User: How can a helical minibinder grip a surface that mixes nonpolar side chains with exposed backbone and charged groups? My target is an RNase NYN domain-containing protein from Sulfitobacter.

Target: MKVTVLVDGSNTLFWGGEQARPELPKAVATSLVARRFQPVVFFDHSIDRWMNSAALDGLRMIAEVIIAPRGTKADALLLAACQGGKIQIISNDRFRDWRPDYPHMRKEWFVTGSIGKGQRVSFSKKLRSAPL

Starting binder: SKRVRKLVKEFKQALMVLRESRLYSKLPIVRGIDIEKIEVNIDKLLKLVKEVADEVKRVAEKYESVRLDAAYNLLKTLYNKVKRERERIRRAQ

Predicted complex (target, then binder):
């Protein structure tokens, strides 16, 4: 079956610059689906400040969306879900504040990316085609 | 105590993650917990966290769910924190 990849959806809002762009999480998820991955996209509970219901519903058509409940940060769910790096996390965040809670965290757990012209999504490295 | 209340808060957070699962109907132990009435008691918390973690693990093994896998890992970490706090309390007595 398709390999799961975790997406830091809140982070992807800002891949185009300082201002959140509500279309970018879906652009990233679409690129992953085109590469034959199964994206699971995480947001903090406050995501409705940045994405209306139509944008979220559009994303849900191609990816599972997990919104952290109030009091839980999406970062905590991403790190809990990645199974010690066996499932890769798409994010430009280094997660440095989480190192005391995850002393075995490695940069290889994360894949960074960018948005180019026409919302072309590029990743910093080849995504693993099978979980570790 | 303040430390035990913090651990109860972490447990409540994990339960809220589970409540949003499409598999919630398959988690009768989780469904039976009244989040508002969880006692601030280290021994009872340890037992309840273990019971919930065991149920979540069984369901996660049967059904593929990123959400349940995440919740299980949160509960497993929490169980160890609760065990350590119980030991700390017993040593202070």
């Amino acid at each position: 079956m398709k390999v799961t990849v975790l997406v830091d959806g809140s982070n992807t809002l800002f891949w185009g610059g300082e201002q959140a762009r509500p279309e970018l999480p879906k652009a990233v998820a679409t690129s992953l689906v085109a590469r034959r991955f199964q994206p699971v996209v995480f947001f903090d509970h406050s995501i409705d400040r940045w994405m209306n219901s139509a944008a979220l519903d559009g994303l849900r058509m191609i990816a599972e969306v997990i919104i952290a409940p109030r009091g839980t940060k999406a970062d905590a769910l991403l790190l809990a879900a990645c199974q010690g790096g066996k499932i890769q996390i798409i994010s430009n965040d280094r997660f440095r504040d989480w190192r005391p809670d995850y002393p075995h965290m490695r940069k290889e757990w994360f894949v960074t990316g960018s948005i180019g012209k026409g919302q072309r999504v590029s990743f910093s490295k080849k995504l693993r085609s099978a979980p570790l | 105590s303040k430390r035990v209340r913090k651990l109860v808060k972490e447990f409540k957070q994990a339960l809220m993650v589970l409540r949003e699962s499409r598999l919630y109907s398959k988690l009768p132990i989780v469904r039976g917990i009244d989040i508002e009435k969880i006692e601030v008691n280290i021994d009872k918390l340890l037992k309840l966290v273990k019971e919930v973690a065991d149920e979540v693990k069984r369901v996660a093994e049967k059904y593929e769910s990123v959400r349940l896998d995440a919740a299980y890992n949160l509960l497993k970490t929490l169980y160890n924190k609760v065990k350590r706090e119980r030991e700390r309390i017993r040593r202070a007595q």

Reply: It has to cover the nonpolar groups while giving partners to any polar ones it buries. On binder helix 1, Q13 hydrogen-bonds to the backbone of target G71, while M16 and V17 meet target P69. On helix 4, V66, R67, A70, N73 and L74 together cover target V40, I66, A80 and A81. All structures and binding changes here are computed predictions, not laboratory measurements.

User: Does D69L/V82A compromise recognition of the target?

Reply: Yes, predicted recognition is compromised, so the starting binder remains the working design. Binder L69 rests against target Q83, which D69 only grazes, and position 82 has no lasting contact either way. These contacts don't explain the loss.

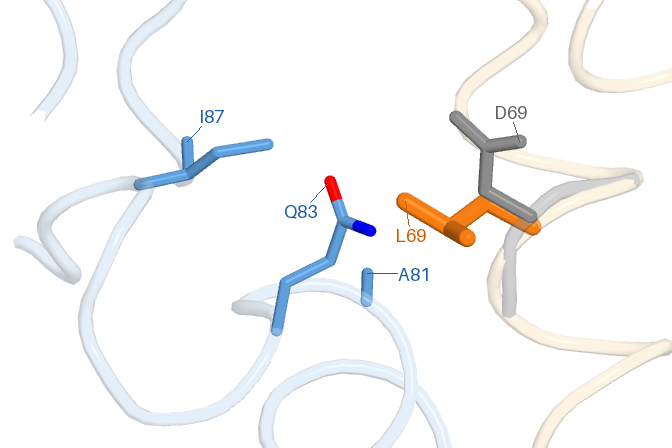
D69L beside target A81, Q83 and I87, with the old side chain gray, the new one orange and target residues blue. Dashes in these pictures mark polar contacts in a single prediction; the text goes by what most predictions agree on, which may be fewer bonds.

User: Does N73G/T77V reduce how well the binder holds on?

Reply: No, the predicted hold becomes firmer, and this candidate becomes the working design. Glycine gives up N73's hydrogen bond to the backbone of target A80, but V77 reaches target D101 and Y102, where T77 has no stable partner. Binder A70 trades target A80 for L77, binder L74 gains target A76, and binder K81 forms a salt bridge with target D101. Less bulk and a more nonpolar face may seat the helix better, though neither edit is tested alone.

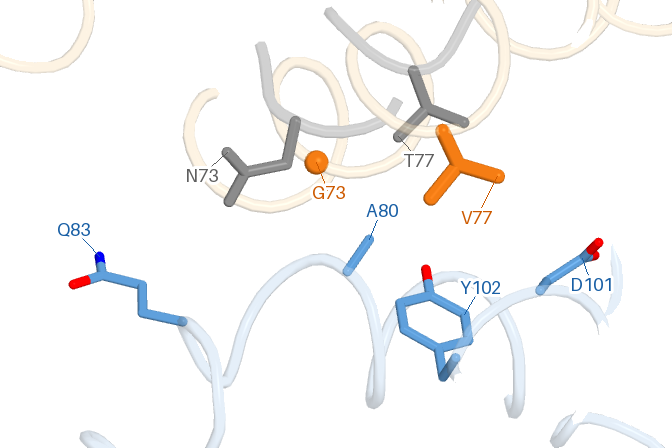
N73G/T77V beside target A80, Q83, D101 and Y102.

User: Explain what M16Q/R67A does to binding.

Reply: It greatly impairs predicted binding and is dropped. In the working design, M16 lies against target P69 and R67 against target I66. Making one polar and shortening the other could weaken both contacts, but the candidate has no reliable placement to inspect.

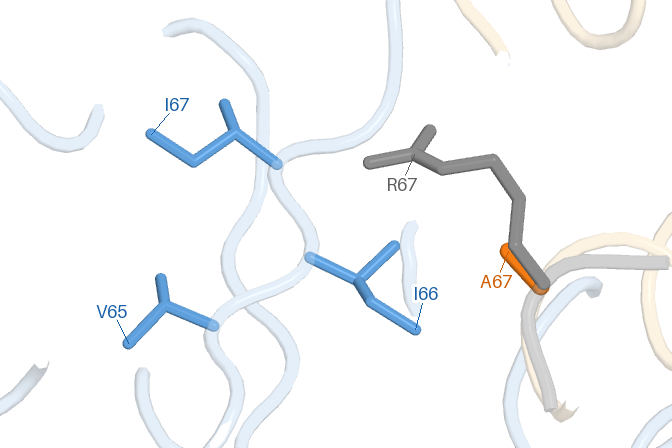
R67A beside target V65, I66 and I67.

User: Would ordering V17A/D69T give me a better binder?

Reply: No, expect a far worse one, so the working design stays. Its V17 touches target P69 and L77, and its D69 now hydrogen-bonds to target Q83. Alanine and threonine may not reach those partners, although the candidate's bound arrangement is too uncertain to tell.

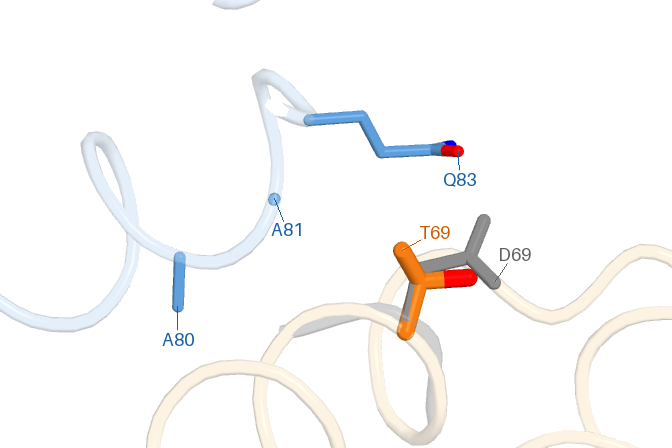
D69T beside target A80, A81 and Q83.

User: Does R67L/D69P compromise recognition?

Reply: Yes, modelled recognition suffers severely, and neither edit is kept. Binder L67 only brushes target I66, where arginine packs, and P69 loses the hydrogen bond to target Q83. Binder A70 slips from target L77 back to A80. Proline may also distort helix 4, since it lacks a backbone amide hydrogen.

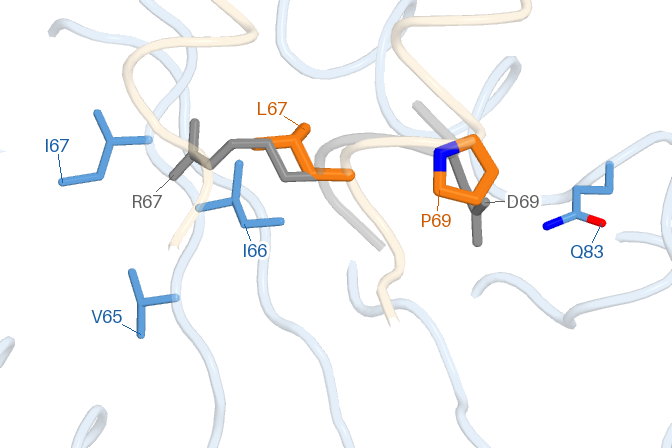
R67L/D69P beside target V65, I66, I67 and Q83.

User: Does V17L/A70S loosen the binder's hold?

Reply: Yes, the predicted hold is reduced, so both are set aside. Binder L17 keeps target L77, but neither it nor M16 retains target P69. Binder S70 hydrogen-bonds to the backbone of target L77 while losing alanine's contact with target A81. The new bond apparently fails to repay the lost packing.

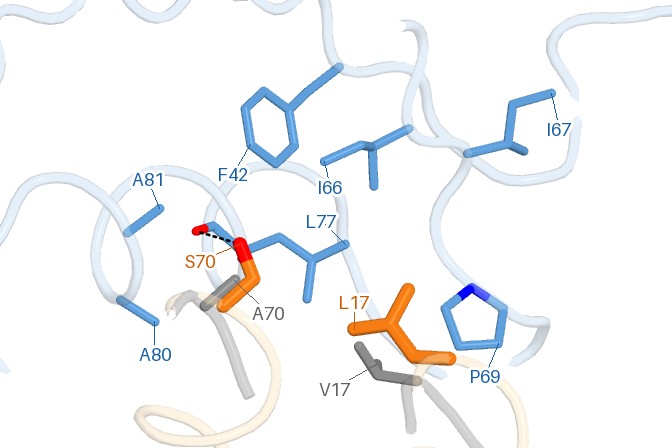
V17L/A70S beside target P69, L77, A80 and A81.

User: Explain how E20Q/K81R affects binding.

Reply: It sharply impairs computed binding and is not carried forward. Where E20 barely reaches the target, Q20 hydrogen-bonds to the backbone of target I67 and leans on target P69. Binder R81 preserves the salt bridge to target D101. The contacts leave this large drop unexplained.

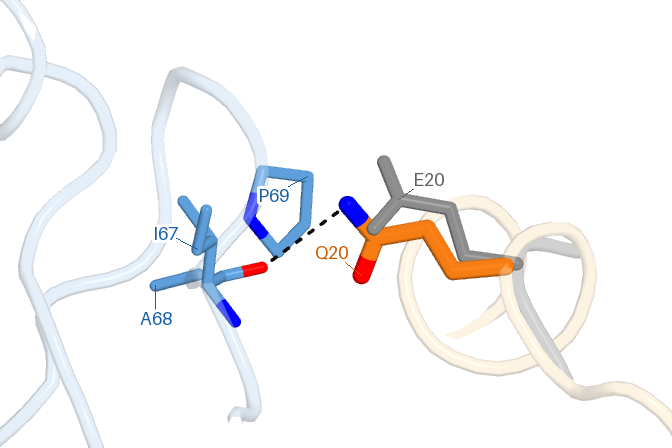
E20Q beside target I67, A68 and P69.

User: Would R67H/V77I give me a better binder than I have now?

Reply: No, a much worse one is predicted, and the working design stands. Binder H67 still meets target I66, and V17 gains target T72, but I77 keeps only target Y102 and loses D101. Isoleucine may fit less well, or histidine may replace arginine poorly.

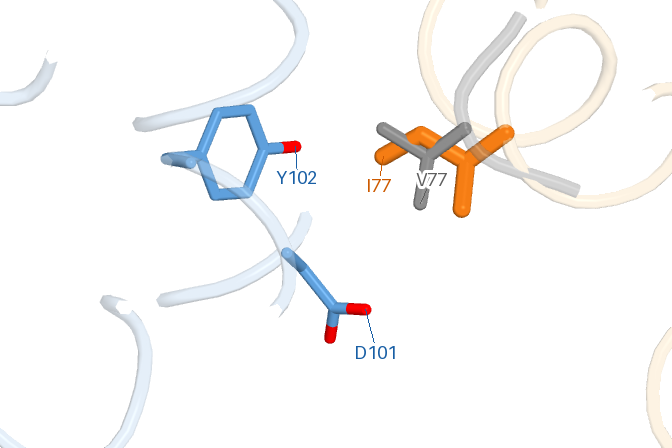
V77I beside target D101 and Y102.

User: Does E64S/G73H compromise recognition of the target?

Reply: Yes, predicted recognition falls steeply, so the candidate is dropped. Binder S64 loses a faint contact with target M1, and H73 presses on target A80, which glycine only skims. The binder shifts: Q13 leaves target G71 for P69, M16 loses target P69, V66 gains target L6, and R67 forms a salt bridge with target E64. Bulk at position 73 may force this rearrangement.

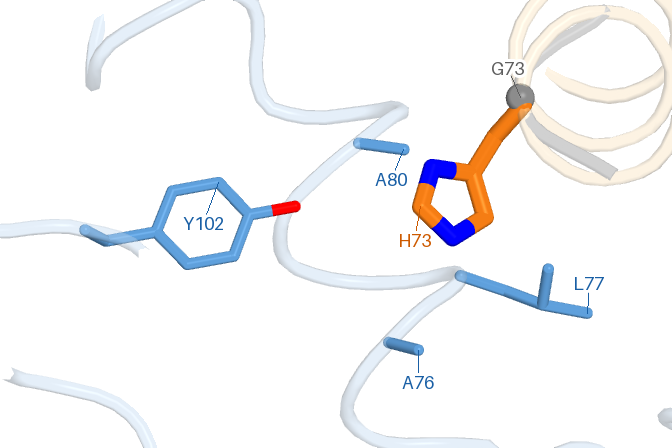
G73H beside target A76, L77, A80 and Y102, with the old binder laid onto the new pose.

User: Does V17F/V66N reduce the hold on the target?

Reply: Yes, the modelled hold is greatly reduced, and both valines stay. Binder F17 adds target I66, while N66 keeps target V40 but exchanges F42 and I66 for a hydrogen bond to target E64. Binder M16, D69 and A70 lose target P69, Q83 and L77, respectively. An amide probably suits this nonpolar strand surface poorly, and the large ring may displace its neighbours.

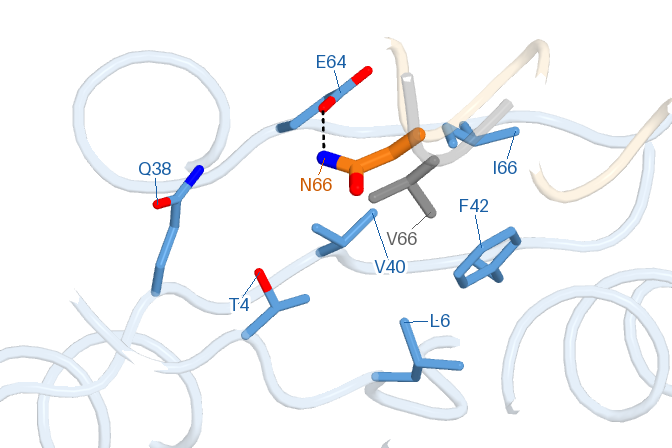
V66N beside target V40, F42, E64 and I66.

User: Explain what A70G/V77Y does to binding.

Reply: It severely impairs predicted binding and is discarded. In the working design, A70 fits against target L77 and A81, and V77 against target D101 and Y102. The candidate cannot be placed with confidence, so a helix loosened by glycine or crowded by tyrosine is only a possibility.

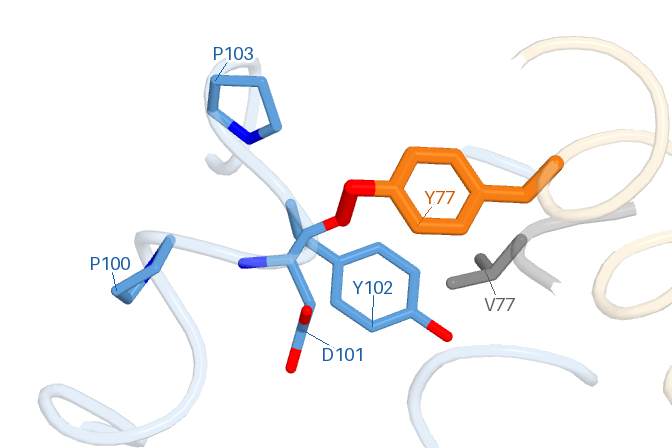
V77Y beside target P100, D101, Y102 and P103.

User: Would ordering E64P/K76Q give me a better binder?

Reply: Yes, a better binder is predicted, and it becomes the working design. Binder P64 loses glutamate's slight touch on target M1, and position 76 has no persistent contact before or after, so contacts don't explain the gain. Proline might stiffen the loop leading into helix 4, but either edit could be responsible.

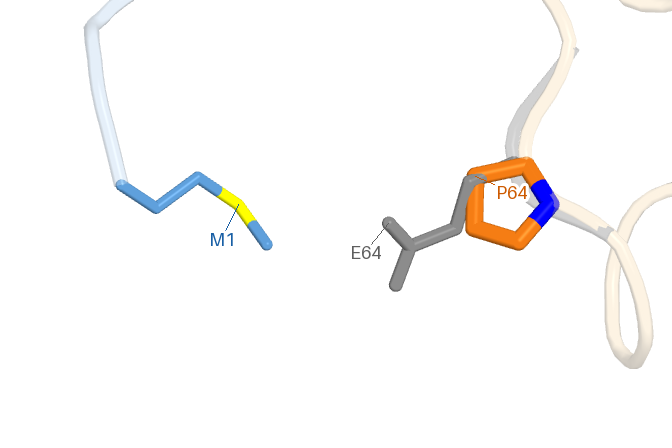
E64P beside target M1.

User: Does V66I/R67Y compromise recognition?

Reply: No, predicted recognition is essentially unaffected, and the working design is retained. Both new side chains meet target I66, and binder I66 keeps target V40 but loses F42. Binder V17 gains target T72 and E20 gains target P69, while M16 loses that proline and the hydrogen bonds to target G71 and Q83 disappear. The gains and losses may cancel.

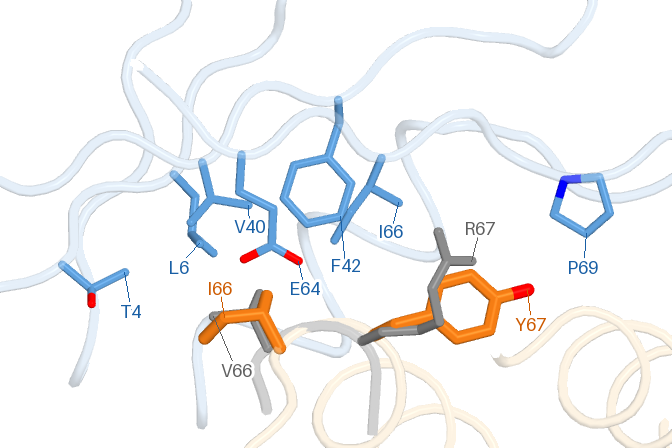
V66I/R67Y beside target V40, F42, E64 and I66.

User: Does Q13T/G73M weaken the binder's hold?

Reply: Yes, the computed hold is much weaker, so neither is adopted. Binder T13 hydrogen-bonds to target T72 in place of the G71 backbone. Binder M73 sits against target A80, while L74 loses target A76 and V77 loses target Y102. As with histidine, a large residue at 73 may prop the helix away, though Q13T could contribute.

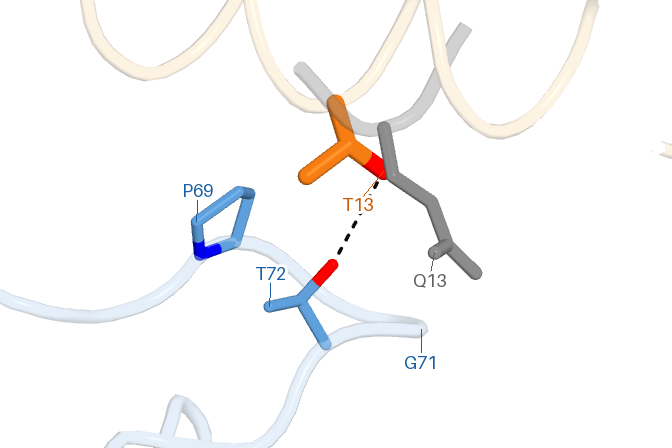
Q13T beside target P69, G71 and T72.

User: Explain the effect of I38V/Y79E on binding.

Reply: It leaves predicted binding about the same and is not taken up. Binder position 38, in a loop, and position 79, in helix 4, make no sustained target contact before or after, which may be why the edits are tolerated.

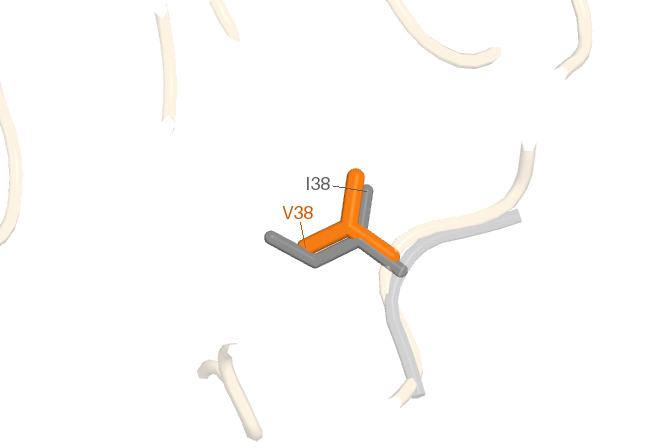
I38V, with no target residue close enough to be drawn.

User: Would ordering G73N/V77T improve on what I have?

Reply: No, a worse binder is expected, so G73 and V77 stay. Binder N73 regains its hydrogen bond to the backbone of target A80, and A70 touches that residue again. However, T77 lets go of target D101 and Y102, V66 loses target F42, and L74 loses target A76 and L77. This reversal suggests that the wider packing outweighs the hydrogen bond.

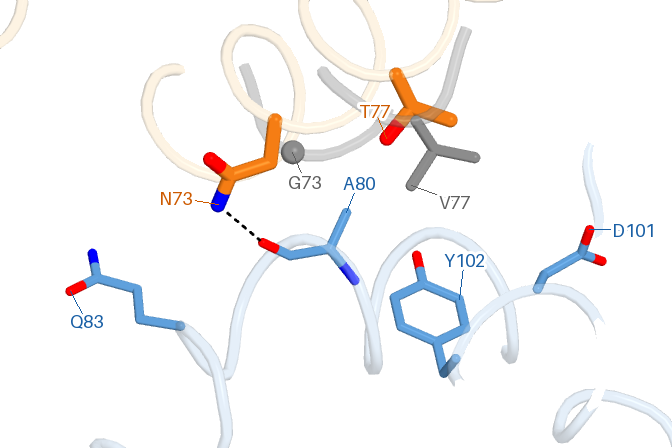
G73N/V77T beside target A80, Q83, D101 and Y102.

User: Which design comes out best overall?

Reply: The working design with E64P/N73G/K76Q/T77V, which has a confidently modelled interface and is predicted to bind better than the start.

Final binder: SKRVRKLVKEFKQALMVLRESRLYSKLPIVRGIDIEKIEVNIDKLLKLVKEVADEVKRVAEKYPSVRLDAAYGLLQVLYNKVKRERERIRRAQ

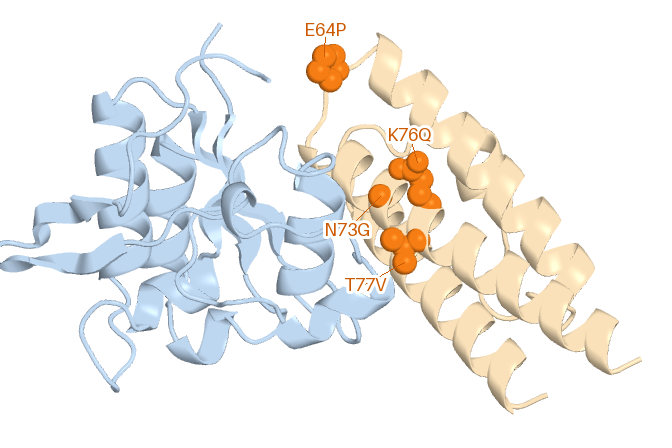
The whole final complex, with the target pale blue, the binder pale orange and side chains that differ from the start as orange spheres.

User: What does this target want from a binder?

Reply: The predictions favor a compact, mostly nonpolar face on helix 4: V66 on target V40, F42 and I66, A70 on target L77 and A81, L74 on target A76, L77 and A80, and G73 paired with V77, which meets target D101 and Y102. Binder R67 covers target I66, though tyrosine is tolerated alongside V66I. On helix 1, nonpolar M16 and V17 cover target P69. Polar links surround this core, from binder Q13, D69 and K81 to the target's G71 backbone, Q83 and D101, respectively.

Because edits come in pairs, preferences at single positions remain inferences. With that limit, the predictions argue against bulk at binder position 73, larger residues at 77, a polar residue at 66, proline within helix 4, and replacing V17, D69 or A70. They favor preserving close packing across both helices over trading it for a new hydrogen bond.